The target is a DUF5655 domain-containing protein from Bacilli, or possibly one domain of it. Its site is largely helical, with nonpolar side chains lying among polar and charged ones.

Target sequence: MSEDVTFDLGAAAWRHAHGDEESYLEALAERLTRSLPSLVAVHRESHLFSKIHPLSRIEVQLDPDTYLLVKEHARWVPRKAKMVRGIILSTHELSLTEWLGELSQAITTYAQAHREARQSLEDFLL

Starting minibinder, 67 residues long: SEEYEEEYEELERMVKSEDEEVKEELLEKFQEFIEKFMEDADDDSFEGAIIMADVLELLLRYIPRNQ

Predicted starting complex, target first:
């Protein structure tokens, strides 16, 4: 029987050198994009004649907040911002734990809103 | 940490369930876990970041892919 070790994979990526961190963030960016495609923007470095485009920024827009993870001077900096039409009204740095927790809470709230709206429509059509 | 491991495993089991009644409770369970953890967690804890990353990945499995 195969084991589901999703928990261990996430932990391993965060414990390792910068390259392992990059692998984890690639997986996170892919998962966010697949689950929330209209809310997520992923930015990558672009170099002429290179097929390698590493991550530089993950942006998750969950109004009224935007959750940012930006690579600055070889370090990933988690931030939470309020943005209107691309204009940053305020921003502050979070610890990585705070960023992940607050993002998870915002996604939970978003999912509840969508579940309730979908449930109401389904009840009406039956 | 052992306490959170058991709660994480319960969340994982609920996410993998095909029972719609179990899934109706799932978002409330995520909210409870995250709120409890964030109240207790050390802000710069490496262990805390690991746990939250795993919870986020599990939450994203629950969210429909196409919207």

All structures and binding effects described here come from computational prediction, not from experiment. Each candidate carries mutations in the incumbent, the best binder so far, and they are kept only if it takes over.

Problem: In binder helix 3, Glu57 forms a salt bridge with target Arg31, and Leu59 rests against target Ser104 and Ile107. What does p.Glu57Leu + p.Leu59His do?

Solution: Predicted affinity falls sharply, and no reliable binding mode emerges. Losing a charge pair and making a nonpolar contact polar could both contribute.

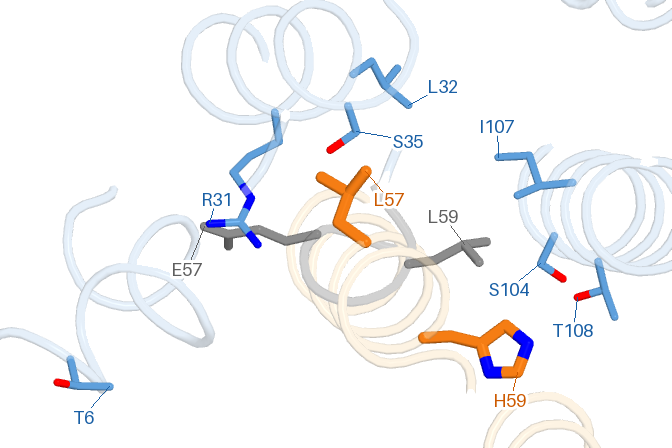
Mutations p.Glu57Leu + p.Leu59His, with old side chains gray, new ones orange, and target residues, including Arg31, Ser104 and Ile107, blue. Here and below, any dashes link polar atoms that lie close in one sampled model; a bond that most other predictions lack is treated as absent in the text.

Problem: Met38 in binder helix 2 touches target Glu98 and Gly101, while Phe46 in helix 3 has no regular partner. How does p.Met38Leu + p.Phe46Trp fare?

Solution: Predicted binding is about the same. The binder shifts, and its Leu38 meets target Leu100 and Gly101. Its Trp46 hydrogen-bonds to target Glu21 and touches a patch including Tyr24, Trp76 and Leu96. Other contacts come and go, perhaps offsetting these gains.

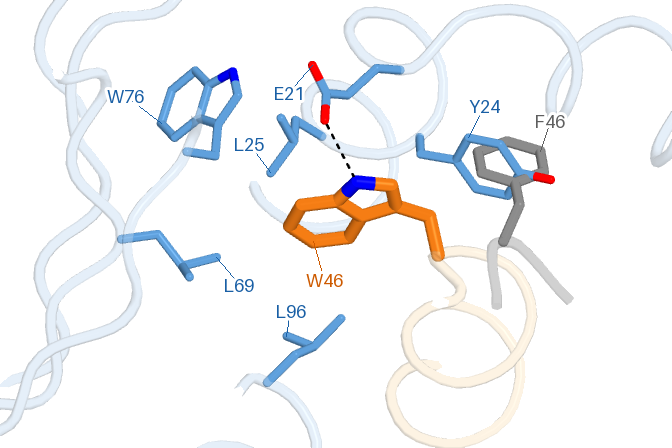
Mutation p.Phe46Trp with target Glu21, Tyr24 and Trp76, the old binder overlaid on the new pose.

Problem: Tyr8 in binder helix 1 makes no lasting contact, whereas Met52 in helix 3 lies against target Leu100 and Gly101. What follows from p.Tyr8Trp + p.Met52His?

Solution: The modelled interface deteriorates badly, leaving the binder's placement uncertain. Polar, rigid histidine may suit this patch less than flexible methionine, though neither mutation is tested alone.

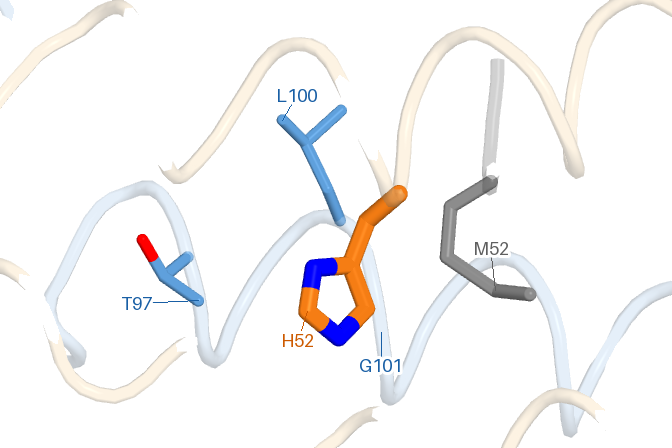
Mutation p.Met52His with target Thr97, Leu100 and Gly101.

Problem: Neither Glu12 in binder helix 1 nor Asp54 in helix 3 consistently touches the target. Does p.Glu12Gly + p.Asp54His matter?

Solution: Predicted affinity hardly moves. Binder Gly12 stays out of contact, and His54 reaches target Gly10, apparently to little effect.

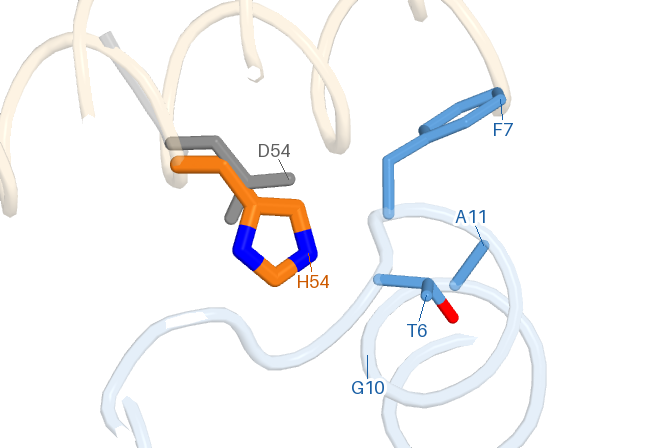
Mutation p.Asp54His with target Gly10 and Ala11.

Problem: Glu5 in binder helix 1 lacks a stable partner, and Leu56 in helix 3 contacts target Leu28 and Ser104. What about p.Glu5Leu + p.Leu56Glu?

Solution: Predicted binding is much weaker, with no dependable pose. A likely cause is the cost of burying a charge beside target Leu28.

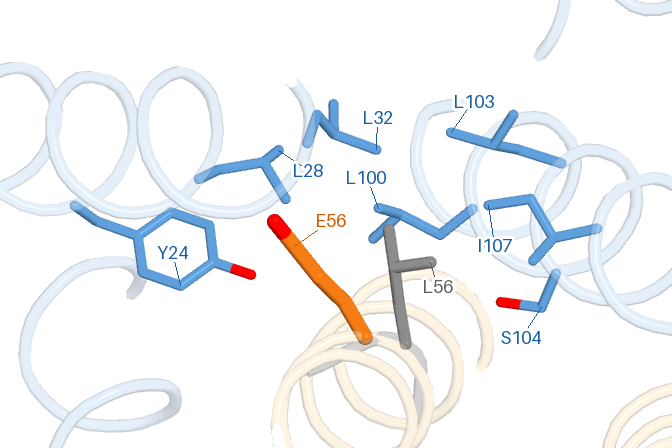
Mutation p.Leu56Glu, overlaid on the earlier pose, with target Leu28 and Ser104.

Problem: Gln31 in binder helix 2 grazes target Thr108 and Gln112, while binder Asp54 is unengaged. How does p.Gln31Thr + p.Asp54Phe compare?

Solution: The modelled interaction is essentially unchanged. Binder Thr31 brushes target Thr108, and binder Phe54 meets target Ala11, again suggesting that contacts from position 54 add little.

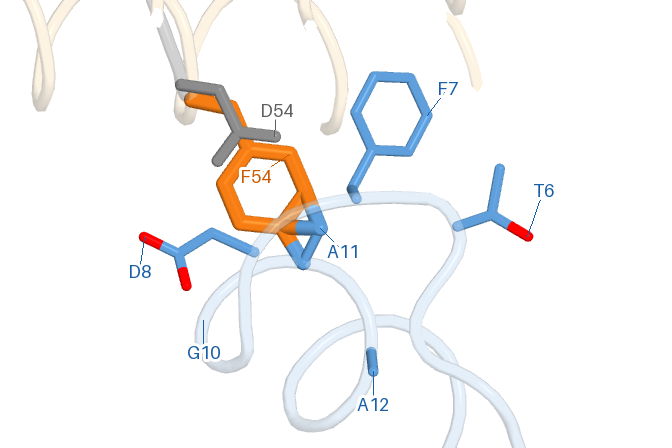
Mutation p.Asp54Phe with target Gly10 and Ala11.

Problem: Glu57 and Arg61 in binder helix 3 both meet target Arg31, with opposite and like charge respectively. What does p.Glu57Gln + p.Arg61Lys change?

Solution: Predicted affinity stays roughly level. Binder Gln57 hydrogen-bonds to target Arg31 and touches Tyr24, while binder Lys61 still lies against the arginine. The hydrogen bond may compensate for the lost salt bridge.

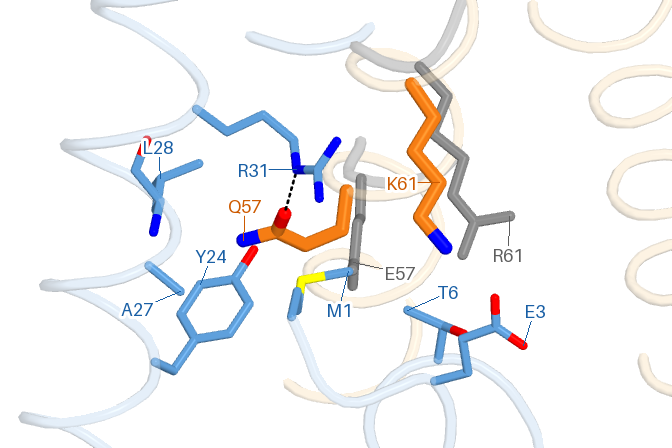
Mutations p.Glu57Gln + p.Arg61Lys with target Tyr24 and Arg31.

Problem: Binder Glu57 pairs with target Arg31. Leu60, a turn along the same helix, contacts target Arg31 and Leu32 and has a backbone hydrogen bond with Ser35. What happens with p.Glu57Gln + p.Leu60Ile?

Solution: The pair is predicted to weaken binding, and the pose becomes unreliable. Since Gln57 is tolerated in the previous candidate, suspicion falls on isoleucine, which branches closer to the backbone than leucine.

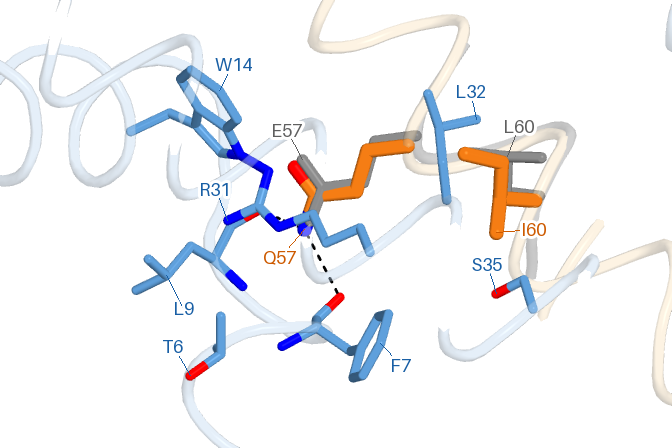
Mutations p.Glu57Gln + p.Leu60Ile with target Arg31, Leu32 and Ser35.

Problem: Phe37 in binder helix 2 skims target Thr97, and binder loop residue Asp42 has no consistent contact. What is the effect of p.Phe37Asp + p.Asp42Leu?

Solution: The modelled interaction gets weaker, without a trustworthy pose. Such sparse original contacts do not explain why.

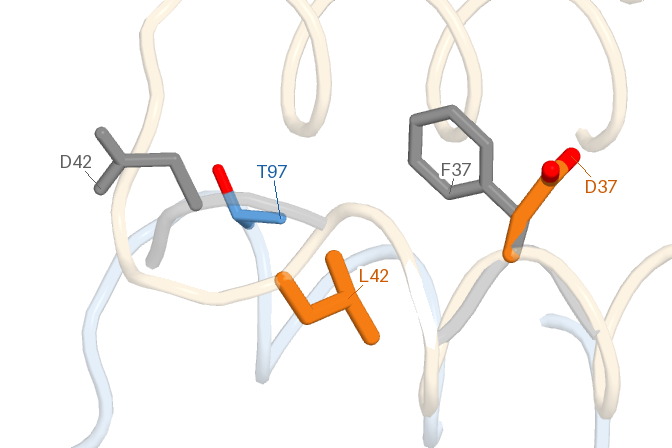
Mutations p.Phe37Asp + p.Asp42Leu with target Thr97.

Problem: In binder helix 2, Leu27 sits against target Thr108, Ala111 and Gln112, and Phe30 just reaches that threonine. How does p.Leu27Thr + p.Phe30Asn turn out?

Solution: Predicted affinity falls steeply, and the binder cannot be placed with confidence. Smaller, polar side chains probably remove nonpolar packing, at the interface or within the binder.

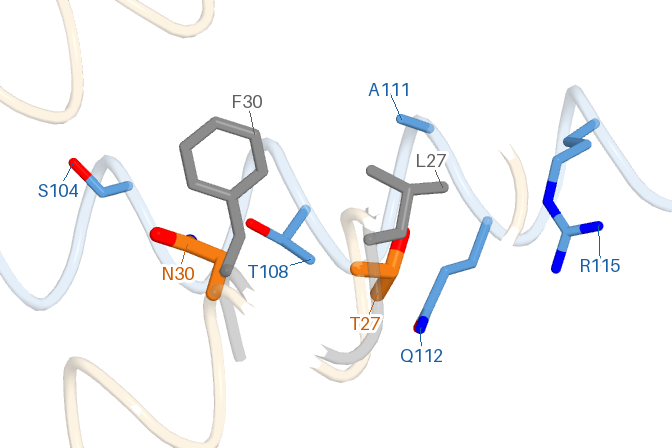
Mutations p.Leu27Thr + p.Phe30Asn, overlaid on the earlier pose, with target Thr108, Ala111 and Gln112.

Problem: Binder Leu27 has those same partners, while Ala49 in helix 3 touches target Leu96 and makes a backbone hydrogen bond with Thr97. What does p.Leu27Ile + p.Ala49Leu do?

Solution: Predicted binding is weaker, and the new contacts are uncertain. Isoleucine may fit position 27 poorly, but this candidate cannot separate the two mutations.

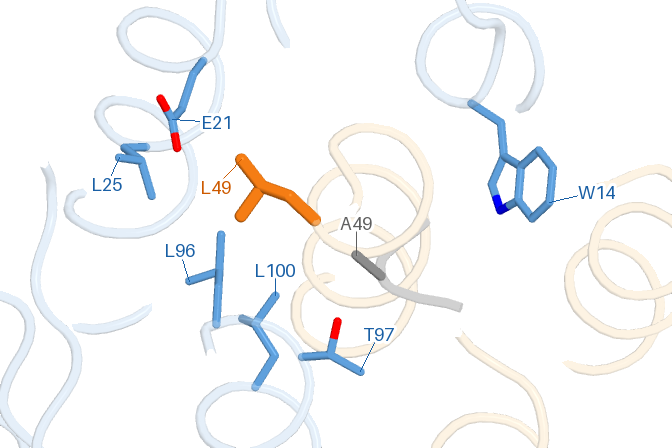
Mutation p.Ala49Leu with target Leu96, Thr97 and Leu100.

Problem: Lys16 in binder helix 1 has no regular partner, and Met38 in helix 2 meets target Glu98 and Gly101. What comes of p.Lys16His + p.Met38Tyr?

Solution: The modelled interface deteriorates and yields no convincing pose. With leucine tolerated at position 38 earlier, tyrosine's ring may simply be too bulky.

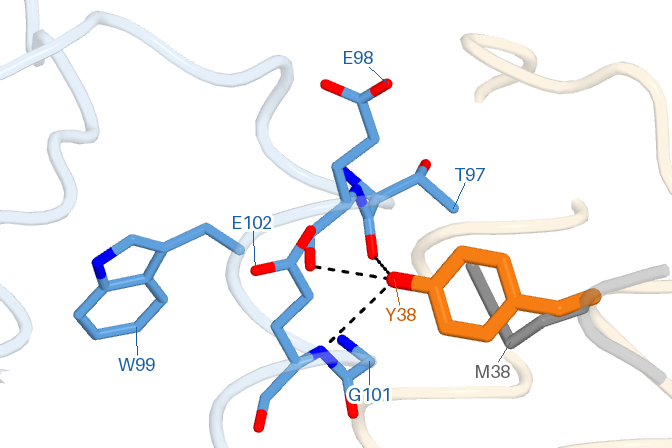
Mutation p.Met38Tyr with target Glu98 and Gly101.

Problem: Binder Tyr8 makes no lasting contact, and binder Glu57 bridges to target Arg31. How does p.Tyr8Leu + p.Glu57Asp fare?

Solution: Predicted affinity rises, and this candidate becomes the incumbent. Binder Asp57 keeps the salt bridge and also presses against target Arg31. The shorter acid may fit more snugly, although binder Leu8, still out of contact, could help indirectly.

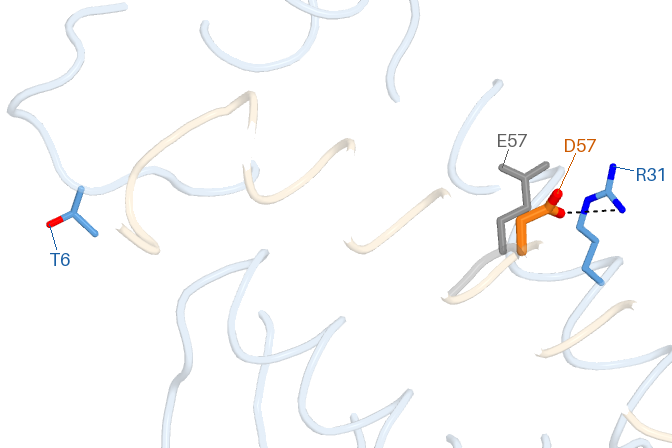
Mutation p.Glu57Asp with target Thr6 and Arg31.

Problem: Binder loop residue Asp44 is unengaged, while binder Leu60 contacts target Arg31, Leu32 and Ser35. What follows from p.Asp44Ser + p.Leu60Ile?

Solution: This candidate is predicted to weaken binding. Binder Ser44 gains no partner, and Ile60 keeps the backbone hydrogen bond with target Ser35 but loses its packing there. Both candidates with Ile60 do worse, suggesting that leucine's shape matters.

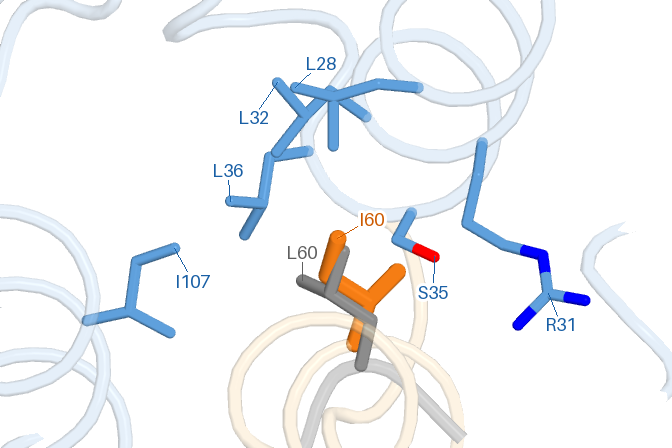
Mutation p.Leu60Ile with target Arg31, Leu32 and Ser35.

Problem: In the binder loop, Asp43 has a backbone hydrogen bond with target Ser95 and touches the similarly charged target Glu98, while Asp44 is free. What about p.Asp43Leu + p.Asp44Phe?

Solution: Predicted binding is little changed. Binder Leu43 makes backbone hydrogen bonds with target Ser95 and Thr97 and still touches Glu98, and binder Phe44 meets target Ser95. Removing the like charge brings no evident benefit, perhaps because the loop is exposed to water.

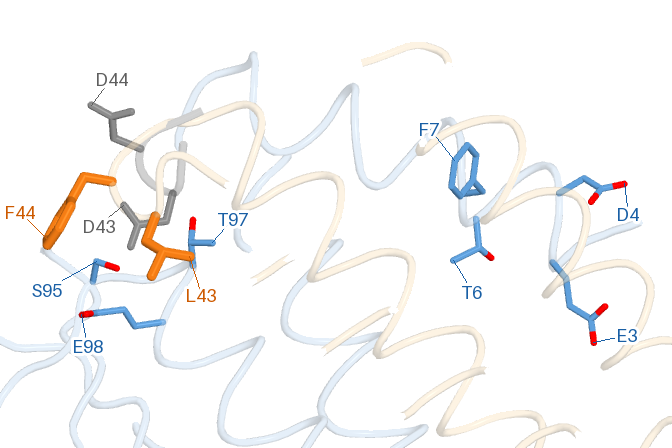
Mutations p.Asp43Leu + p.Asp44Phe with target Ser95, Thr97 and Glu98.

Problem: In binder helix 3, Ala49 contacts target Leu96 and Thr97, and Pro64 grazes target Ser35 and Arg118. What is the effect of p.Ala49Leu + p.Pro64Glu?

Solution: The modelled interaction gets much stronger, making this the incumbent. Binder Leu49 still touches target Leu96 but lacks the hydrogen bond to Thr97. Binder Glu64 forms a salt bridge with target Arg34 and a hydrogen bond with Ser35, which binder Ile63 and Gln67 now reach too. These polar links plausibly drive the gain, though Leu49 may contribute despite its earlier showing alongside Ile27.

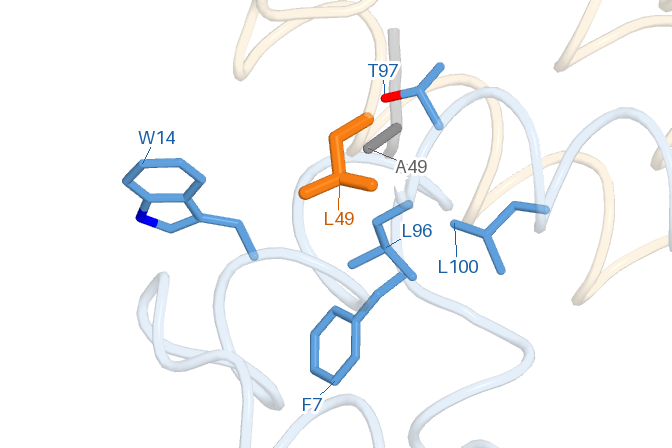
Mutation p.Ala49Leu with target Trp14, Leu96 and Leu100.

Problem: Binder Asp57 pairs with target Arg31, and binder Glu64 engages target Arg34 and Ser35. What does p.Asp57Gln + p.Glu64Phe do?

Solution: Predicted affinity falls a long way, and no pose is secure. Both salt-bridging acids are gone. Glutamine's earlier tolerance at position 57 hints that losing Glu64, or both charges together, is responsible.

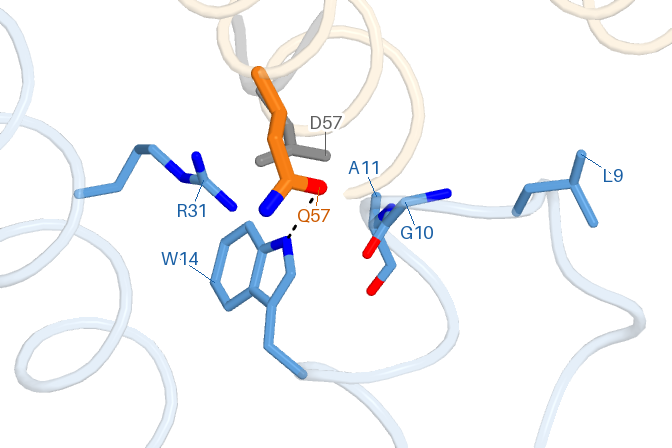
Mutation p.Asp57Gln with target Trp14 and Arg31.

Problem: Glu24 in binder helix 2 lies against target Arg115, and Gly48 in helix 3 brushes target Thr97. How does p.Glu24Asp + p.Gly48Gln compare?

Solution: Predicted binding is weaker. Binder Asp24 makes a backbone hydrogen bond with target Arg115, while binder Gln48 finds no partner. Binder Glu20 loses its salt bridge and hydrogen bond to that arginine, which may outweigh packing gained along helix 3.

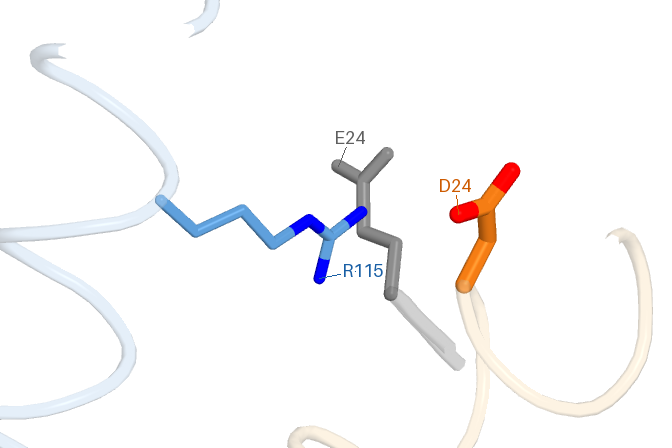
Mutation p.Glu24Asp with target Arg115.

The best design overall carries p.Tyr8Leu + p.Ala49Leu + p.Glu57Asp + p.Pro64Glu. Its interface is confidently modelled, and its predicted binding is much stronger than the starting design's.

Final sequence: SEEYEEELEELERMVKSEDEEVKEELLEKFQEFIEKFMEDADDDSFEGLIIMADVLDLLLRYIERNQ

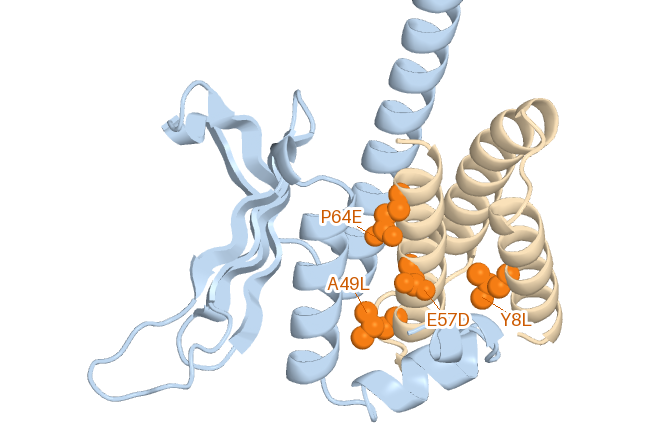
The final complex, with the target pale blue, the binder pale orange and side chains that differ from the start as orange spheres.

The predictions favor a nonpolar face on binder helices 2 and 3: Leu27, Ile34, methionine or leucine at 38, Met52, Leu56, Leu59, Leu60 and Ile63, with room for leucine at 49. Around it, they favor acids facing the target's arginines: Asp57 for target Arg31, Glu64 for target Arg34 and Glu20 for target Arg115.

Because the mutations come in pairs, individual preferences remain inferences. The predictions argue against polar or charged replacements in the nonpolar face, isoleucine at 60 and perhaps 27, tyrosine at 38, and removing the acids at 57 and 64 together. Extra aromatic contacts from binder positions 44, 46 and 54 bring no clear predicted gain.